# Successive replacements in a minibinder against allophycocyanin subunit alpha-B

The target was allophycocyanin subunit alpha-B from Nostoc sp.

Target sequence: TVISQVILQADDELRYPSSGELKSISDFLQTGVQRTRIVATLAENEKKIVQEATKQLWQKRPDFIAPGGNAYGERQRALCIRDFGWYLRLITYGVLAGDIEPIEKIGIIGVREMYNSLGVPVPGMVEAINSLKKASLDLLSSEDAAAAAPYFDYIIQAMS

Starting minibinder sequence: QKPSLFFFMDLFRSKQLVKQGTEESIRLIYNIFKEVAGGNDKRALKGFKLFFIYMPPPNPKASEIMERIYEEKKRKLEQ

Co-folded model of the target and the binder:
């Protein structure tokens, strides 16, 4: 956590935390209730969010589910639904932490190169995360949606 | 044969399998990548090699197993 990291660095340098470090902890604490509320709401509504995101993606990209498409067939569509759930959960890790680092380390490093080497379409992931964002943010207050949006946007930008 | 639209849970499964470091687990990683690549061995092999750059085998025995499997699959492609 930011608290543990501040303490360990201060001890490594045999000092008290700086005023800047204490401000970082204070900022983290001030948003804790909001961050946990967002995560709880998204987790509680995962099935609804994934169902809506999937519907939006197939409407926007019917070529994906048509014969010859990357998601053609019941098996491929089921795998997509599974992965939508995983992407949502990954984003909630970032929201909970107040930091994109969990998203980057768990789900972004090396992924573009892996997708490209296997022929998995990177733009498809980007469109999927856009659909997930819309479905998720629609369930949140405007304030909570604004706080959550950057975590979806990080993935969109990192994979664009 | 088209590659899968998504890859994420298969990547997670592969990360867990590399920790086991056995011949069976490393061969399963190749099979997962082949399925994701729509059955295309050339793409699967490329992804297989790249994956171990980001997720190195846990010990020298596992590295030798991975390299042997890689060379085995590469030779089959060249036939």
């Amino acid at each position: 956590t930011v608290i543990s990291q501040v303490i360990l660095q201060a001890d490594d340098e045999l000092r008290y935390p700086s005023s800047g470090e204490l401000k970082s902890i204070s900022d983290f604490l001030q948003t804790g209730v909001q961050r946990t509320r967002i995560v709880a709401t998204l987790a509680e509504n995962e099935k609804k969010i994934v169902q809506e995101a999937t519907k939006q993606l197939w409407q926007k990209r019917p070529d994906f589910i048509a014969p010859g498409g990357n998601a053609y067939g019941e098996r491929q569509r089921a795998l997509c639904i599974r992965d939508f759930g995983w992407y949502l959960r990954l984003i909630t890790y970032g929201v909970l932490a107040g930091d994109i680092e969990p998203i980057e380390k768990i789900g972004i490093i090396g992924v573009r190169e892996m997708y490209n080497s296997l022929g998995v379409p990177v733009p498809g992931m980007v469109e999927a995360i856009n659909s997930l964002k819309k479905a998720s943010l629609d369930l949140l207050s405007s304030e909570d949606a604004a706080a959550a949006a950057p975590y979806f946007d990080y993935i969109i930008q990192a994979m664009s | 044969q088209k590659p899968s639209l998504f890859f994420f849970m298969d990547l997670f499964r592969s990360k867990q399998l590399v920790k086991q470091g056995t011949e069976e687990s490393i061969r399963l990683i190749y099979n997962i990548f082949k399925e994701v690549a729509g059955g295309n061995d050339k793409r699967a092999l490329k992804g297989f090699k790249l994956f171990f750059i980001y997720m190195p085998p846990p010990n020298p025995k596992a590295s030798e197993i991975m390299e042997r499997i890689y060379e085995e699959k590469k030779r089959k492609l060249e036939q």

All structures and binding effects described here were predicted by computation, and none was measured.

## F7Y/K46Y/F51W

Replacing three binder residues, F7Y/K46Y/F51W, left predicted binding unchanged. Loop residue F7 had rested against target M114, Y115, L118 and V120. Tyrosine instead lay against target L79 and hydrogen-bonded to Q76, keeping the backbone bond to D83. In the binder's third helix, Y46 lost contact with target S117, while W51 still met M114. The gains may have offset the losses, and the starting sequence remained the working design.

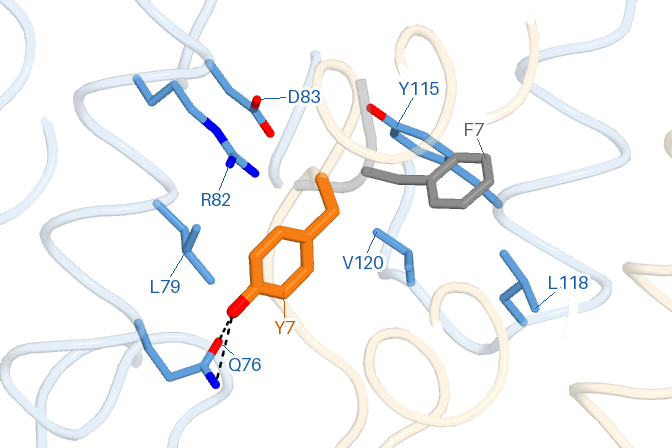
F7Y near target Q76, L79 and Y115, with the old side chain in gray, the new one in orange and target residues in blue. Each close-up shows one of several predicted models, with close polar atoms joined by dashes; the text counts only contacts that most of the models share.

## K2L/R43Q/K46N

The modelled interaction got weaker with K2L/R43Q/K46N, and the variant was dropped. Leucine preserved the binder loop's contact with target G68 and G69. In the third helix, however, the shorter Q43 no longer reached target G119, and N46 only grazed S117. Backbone hydrogen bonds involving binder M9 and target I106 also disappeared. Each replacement removed a positive charge, and none could be singled out as the cause.

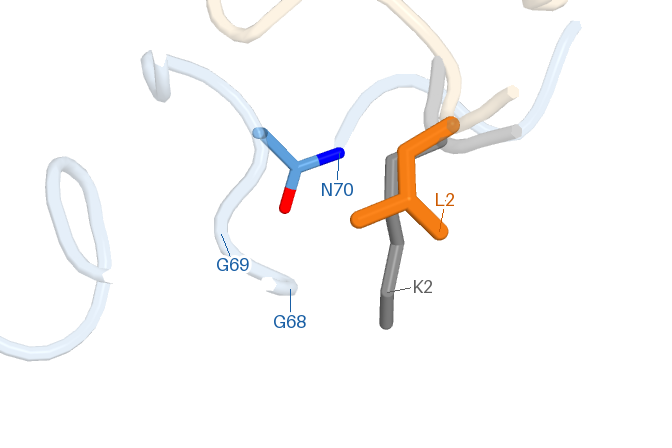
K2L beside target G68, G69 and N70.

## P3D/F8K/L11N

P3D/F8K/L11N was predicted to be severely damaging and was discarded. The binder could no longer be placed reliably on the target, so its new contacts were unknown. F8, in the first helix, had sat among target W86, Y87, L90 and G107. Burying a charged lysine in such nonpolar surroundings is usually costly, which offered one explanation, although polar residues at binder positions 3 and 11 may also have contributed.

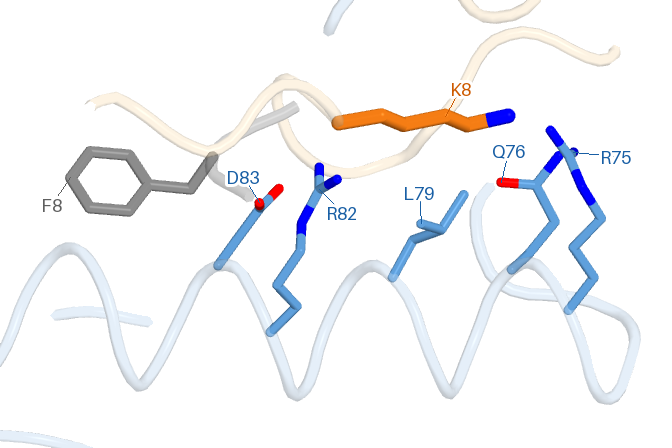
F8K with target R75, Q76, L79, R82 and D83, with the old binder superimposed on the new pose.

## M9F/R43V/K46T

The variant M9F/R43V/K46T was predicted to be tolerated but offered no advantage, so it was not kept. In the first helix, F9 retained contact with target R82 and the backbone hydrogen bond to D83, while losing methionine's contact with W86. Binder V43 still met target L118, and T46 only brushed S117. The long original side chains therefore seemed dispensable in this combination.

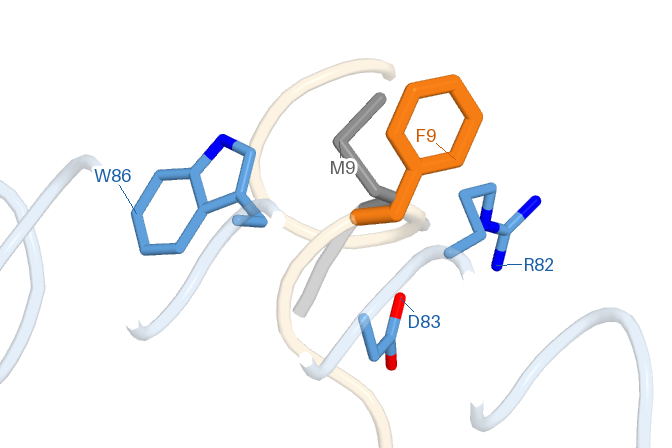
M9F next to target R82, D83 and W86.

## L5S

On its own, L5S reduced predicted binding, and leucine was retained. This loop residue had nestled among target W58, F64, N70, A71 and C80. Serine left that group, touching target L79 and making a backbone hydrogen bond to Q76, while binder K2 came away from target G68 and G69. A small polar side chain probably could not replace leucine as a hydrophobic anchor for the loop.

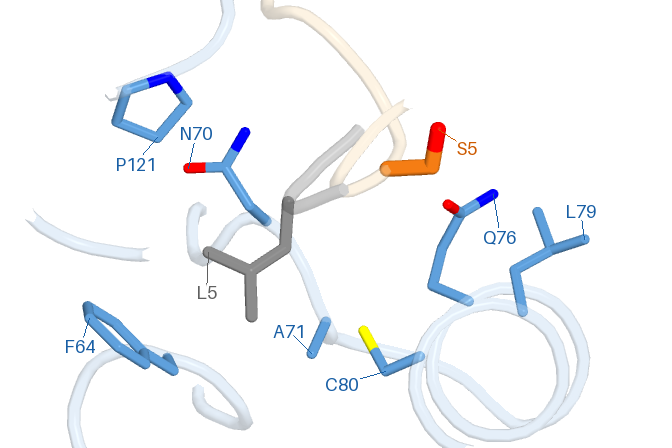
L5S among target F64, N70, A71, Q76, L79 and C80.

## D10Q/A44I/F51Y

D10Q/A44I/F51Y gave a predicted loss and was set aside. Neutral glutamine in the first helix could not keep the salt bridge from binder D10 to target R82. In the third helix, I44 found no lasting partner, and Y51 touched target M114 as phenylalanine had. The missing charge pair was a plausible cause, but the replacements were not separated, and binder F6 also lost packing against target C80 and D83.

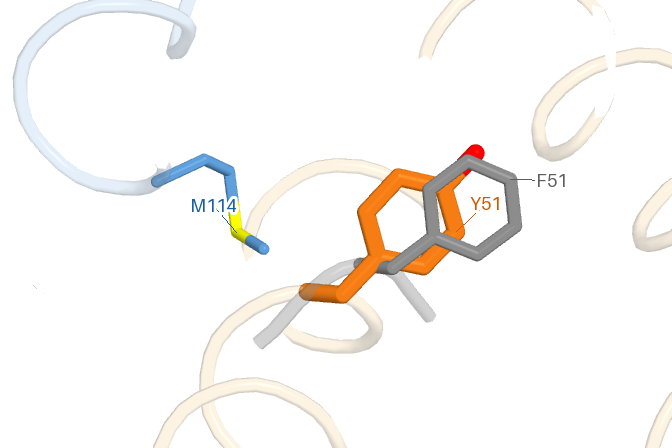
F51Y beside target M114.

## S4R

The single replacement S4R greatly improved predicted binding and entered the working design. Serine in the binder loop had hydrogen-bonded to target Q76, whereas arginine lay against L79. Its long aliphatic stem may have supplied useful packing. Yet it also brought a positive charge near target R75 and R82, which would ordinarily be unfavorable, so the contacts did not explain the size of the gain.

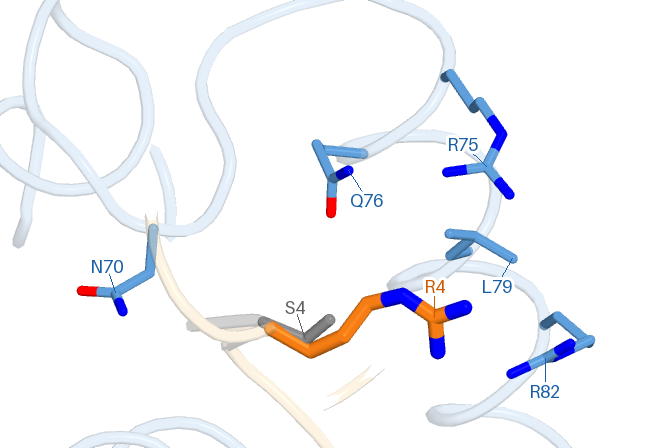
S4R with target R75, Q76, L79 and R82.

## F6G/L11F/G47A

Predicted binding was unchanged by F6G/L11F/G47A, which was not carried forward. Glycine removed the loop ring that had contacted target C80, D83, F84, Y87 and A128. In the first helix, F11 met target V111 where leucine had met M114, and in the third, A47 settled against target L118. Binder L5 also gained a main-chain hydrogen bond with target N70. These additions may have compensated for a ring that had looked important.

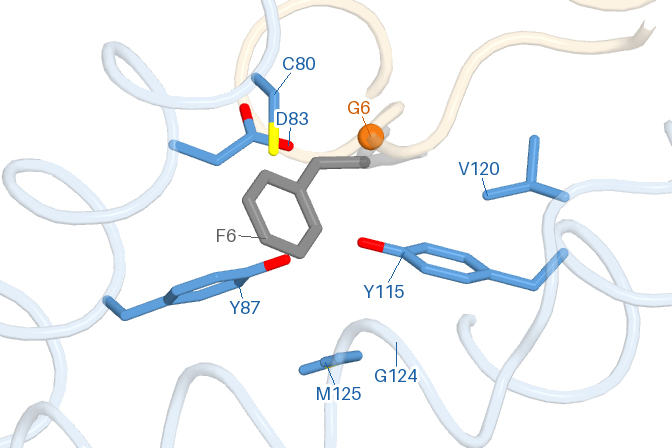
F6G near target C80, D83, Y87 and V120.

## M55N

M55N was predicted to be tolerated, with no gain, and methionine stayed. Neither side chain at this binder loop position held a persistent contact with the target, which fitted the outcome. Elsewhere, the salt bridge from binder D10 to target R82 disappeared and binder Y54 gained a hydrogen bond to target E113, suggesting that this bridge was not always essential.

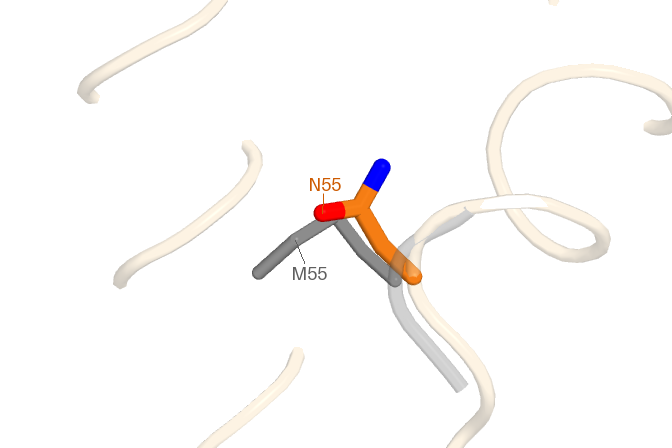
M55N, with no target residue near enough to be shown.

## Y54N

The neighboring replacement, Y54N, was expected to hurt binding and was rejected. From the third helix, tyrosine had covered target I109 and G110, while the shorter asparagine scarcely reached G110. Glycine leaves the backbone exposed, and a broad aromatic ring probably suited that stretch of target loop better than a small amide did.

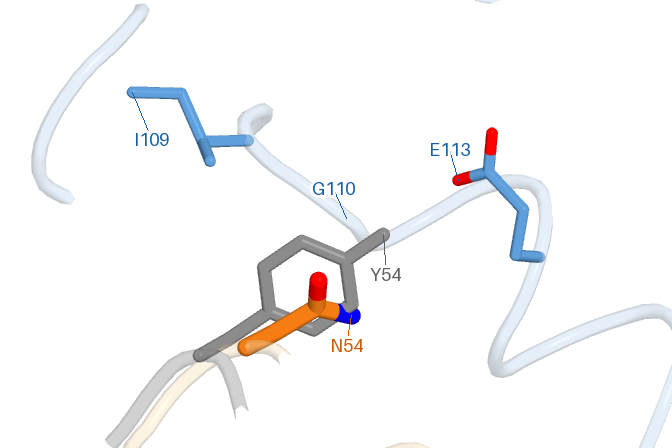
Y54N beside target I109, G110 and E113.

## F6G/F8L/M9A

With F6G/F8L/M9A, the modelled interaction was about as strong as before, and the working design stood. G6 again gave up the ring's packing. Binder L8 kept target W86 and Y87 and exchanged L90 for V111, while A9 still touched target R82 and W86. Both helix positions retained their backbone hydrogen bonds to target D83, which may have helped the binder accommodate smaller side chains.

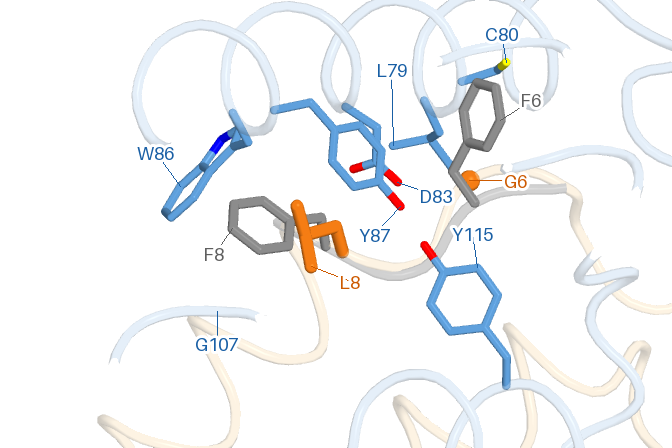
F8L and F6G with target C80, D83, W86 and Y87.

## F8L/M9A/M55N

F8L/M9A/M55N also left predicted binding unchanged and was not adopted. Binder L8 again contacted target W86, Y87 and V111, and N55 remained off the interface. A9 kept only its contact with target R82, losing its backbone bond to D83 as binder F7 gained one. In this background, the F8L/M9A pair appeared acceptable with or without the ring at position 6.

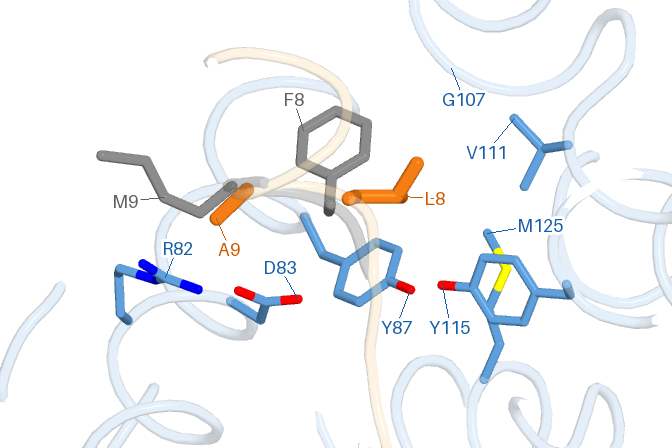
F8L and M9A near target R82, D83, Y87 and V111.

## F6G/M9G/L11F

F6G/M9G/L11F produced a predicted gain and became the working design. Both glycines surrendered side-chain packing, although G9 kept the backbone hydrogen bond to target D83. The larger F11 reached target V111 as well as M114. Binder L5 gained a main-chain bond with target N70 and contact with G124, while leaving W58.

Less bulk may have let the loop and first helix settle more favorably. Because F6G/L11F had been neutral alongside G47A, M9G was a possible contributor, but no variant isolated it.

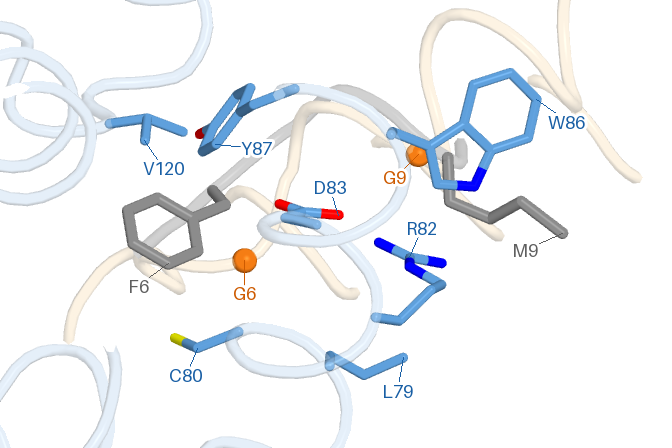
F6G and M9G among target C80, R82, D83, W86 and Y87.

## F12L/E35D/G47A

The modelled interaction got stronger with F12L/E35D/G47A, and all three replacements were carried forward. In the first helix, L12 kept target W86 and I106 but lost G107. In the second, D35 preserved the salt bridge to target R75 with a shorter side chain. A47 placed a methyl group against target L118, and binder K15 gained a hydrogen bond to the backbone of target K105. A closer overall fit was plausible, though G47A had also appeared in a neutral variant and could not take the credit alone.

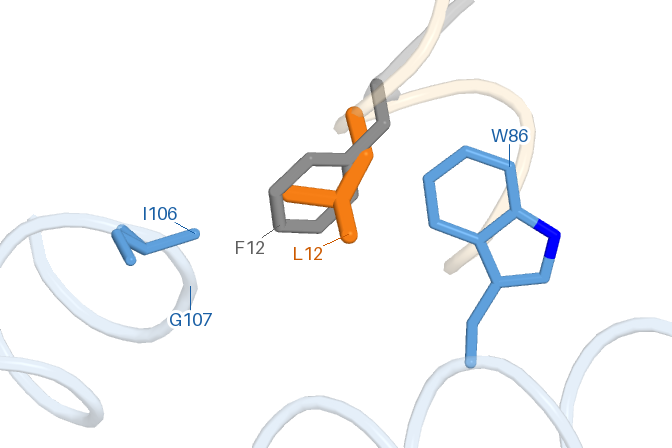
F12L beside target W86, I106 and G107.

## F8Y

Adding a hydroxyl through F8Y made no appreciable difference to predicted binding, so phenylalanine remained. Tyrosine kept most of the ring's contacts, including target W86, Y87, V111 and M125, but lost L90. It also hydrogen-bonded to the backbone of target G107. That bond may only have repaid the cost of taking the hydroxyl out of water.

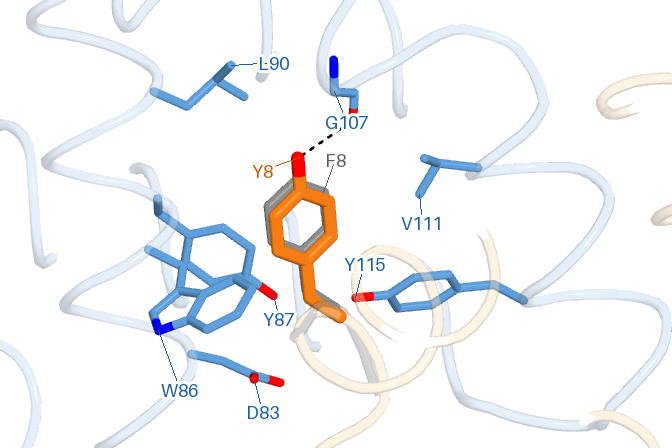
F8Y among target W86, Y87, L90, G107 and V111.

## G6F/L12Y/A47G

A large predicted loss followed G6F/L12Y/A47G, and the variant was discarded. The restored F6 contacted target C80, D83, F84 and A128, Y12 kept leucine's partners, and G47 lost firm contact with target L118. Binder K2 lost its hydrogen bond to target G68, binder P3 left target L118 and V120, and binder D10 came near the similarly charged target D83. The returning ring may have displaced the loop, although its effect was entangled with the other replacements.

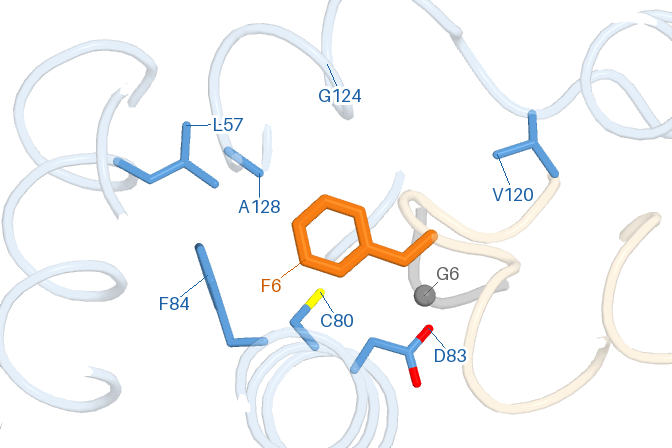
G6F with target C80, D83, F84 and A128.

## V36M

V36M alone sharply reduced predicted binding, so valine was kept. Both residues touched target L118 from the second helix, and that local contact did not explain the outcome. Farther away, binder F8 lost target V111 and M125, and binder L5 lost target G124. The longer methionine may have acted as a wedge, shifting the binder where compact valine had fitted.

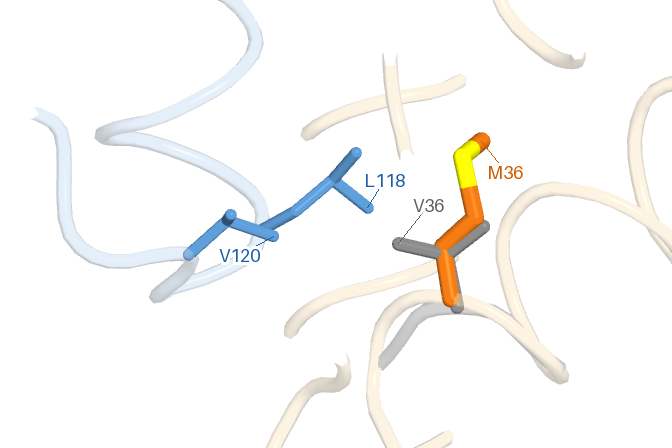
V36M near target L118 and V120.

## G6F/G9P/F11L

G6F/G9P/F11L was predicted to be damaging and was not retained. F6 regained broad packing, but binder K2 and P3 lost the same contacts as when the ring last returned. P9 touched target R82, D83 and W86, yet proline has no backbone NH to donate, and the hydrogen bond to D83 vanished. Binder L11 only skimmed target V111 and no longer met M114. Any of these losses could have outweighed the added packing.

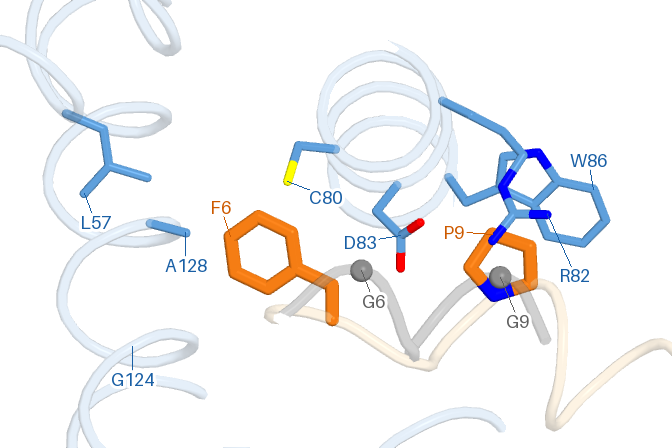
G6F and G9P near target L57, C80, R82, D83 and W86.

## F8L

Made alone, F8L left the modelled interaction much weaker and was rejected. Leucine kept the backbone bond to target D83 and contact with W86 and Y87, but no longer reached L90, G107, V111 or M125. Binder P3 also came away from target L118 and V120.

The same replacement had been tolerated in earlier combinations containing M9A. Those started from a design in which F8 made less extensive contact, so the remodelled interface may have come to depend more on the ring.

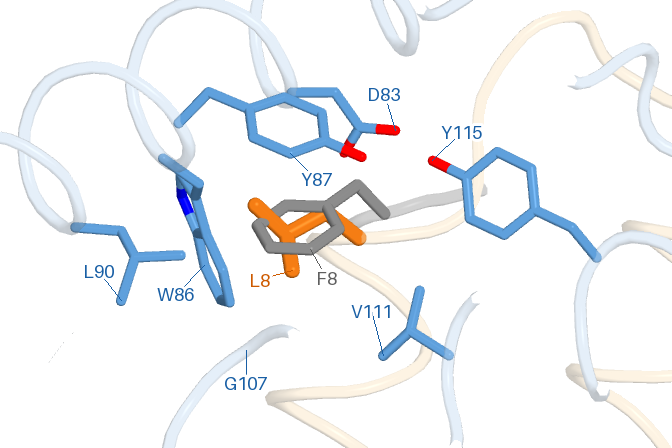
F8L with target D83, W86, Y87, L90, G107 and V111.

## The final design

The best design overall carried S4R/F6G/M9G/L11F/F12L/E35D/G47A. Its predicted binding was greatly improved over the start, and its interface was modelled with confidence.

Final sequence: QKPRLGFFGDFLRSKQLVKQGTEESIRLIYNIFKDVAGGNDKRALKAFKLFFIYMPPPNPKASEIMERIYEEKKRKLEQ

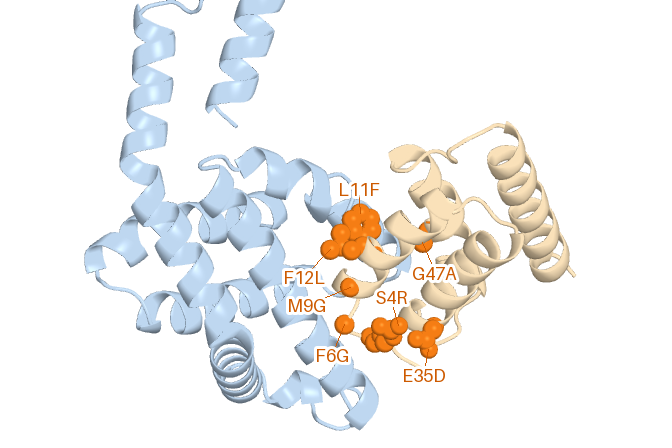
The whole final complex, with the target in pale blue, the binder in pale orange and side chains that differ from the start as orange spheres.

## What this target wants from a binder

The predictions favored hydrophobic anchors around a stretch of binder backbone, positions 7 to 9, that hydrogen-bonded to target D83. Binder L5 suited the patch around target F64 and C80, F7 lay against target M114, Y115, L118 and V120, and an aromatic ring at position 8 suited target W86 and Y87. Arginine at binder position 4, against target L79, gave the only predicted gain traceable to a single replacement.

Around this core, the favored design covered target M114 and L118 with nonpolar residues, including F11, F33, a compact V36 and A47, and kept aromatic Y54 over target G110. Acidic binder residues 10 and 35 paired with target R82 and R75, respectively. Glycines at positions 6 and 9 were favored together with F11, as were L12, D35 and A47 as a group.

The predictions argued against small polar residues at binder positions 5 and 54, methionine at 36, and leucine at 8 in the final background. Less directly, combined variants warned against a charge at 8, proline at 9, and restoring the ring at 6 once the surrounding residues had changed.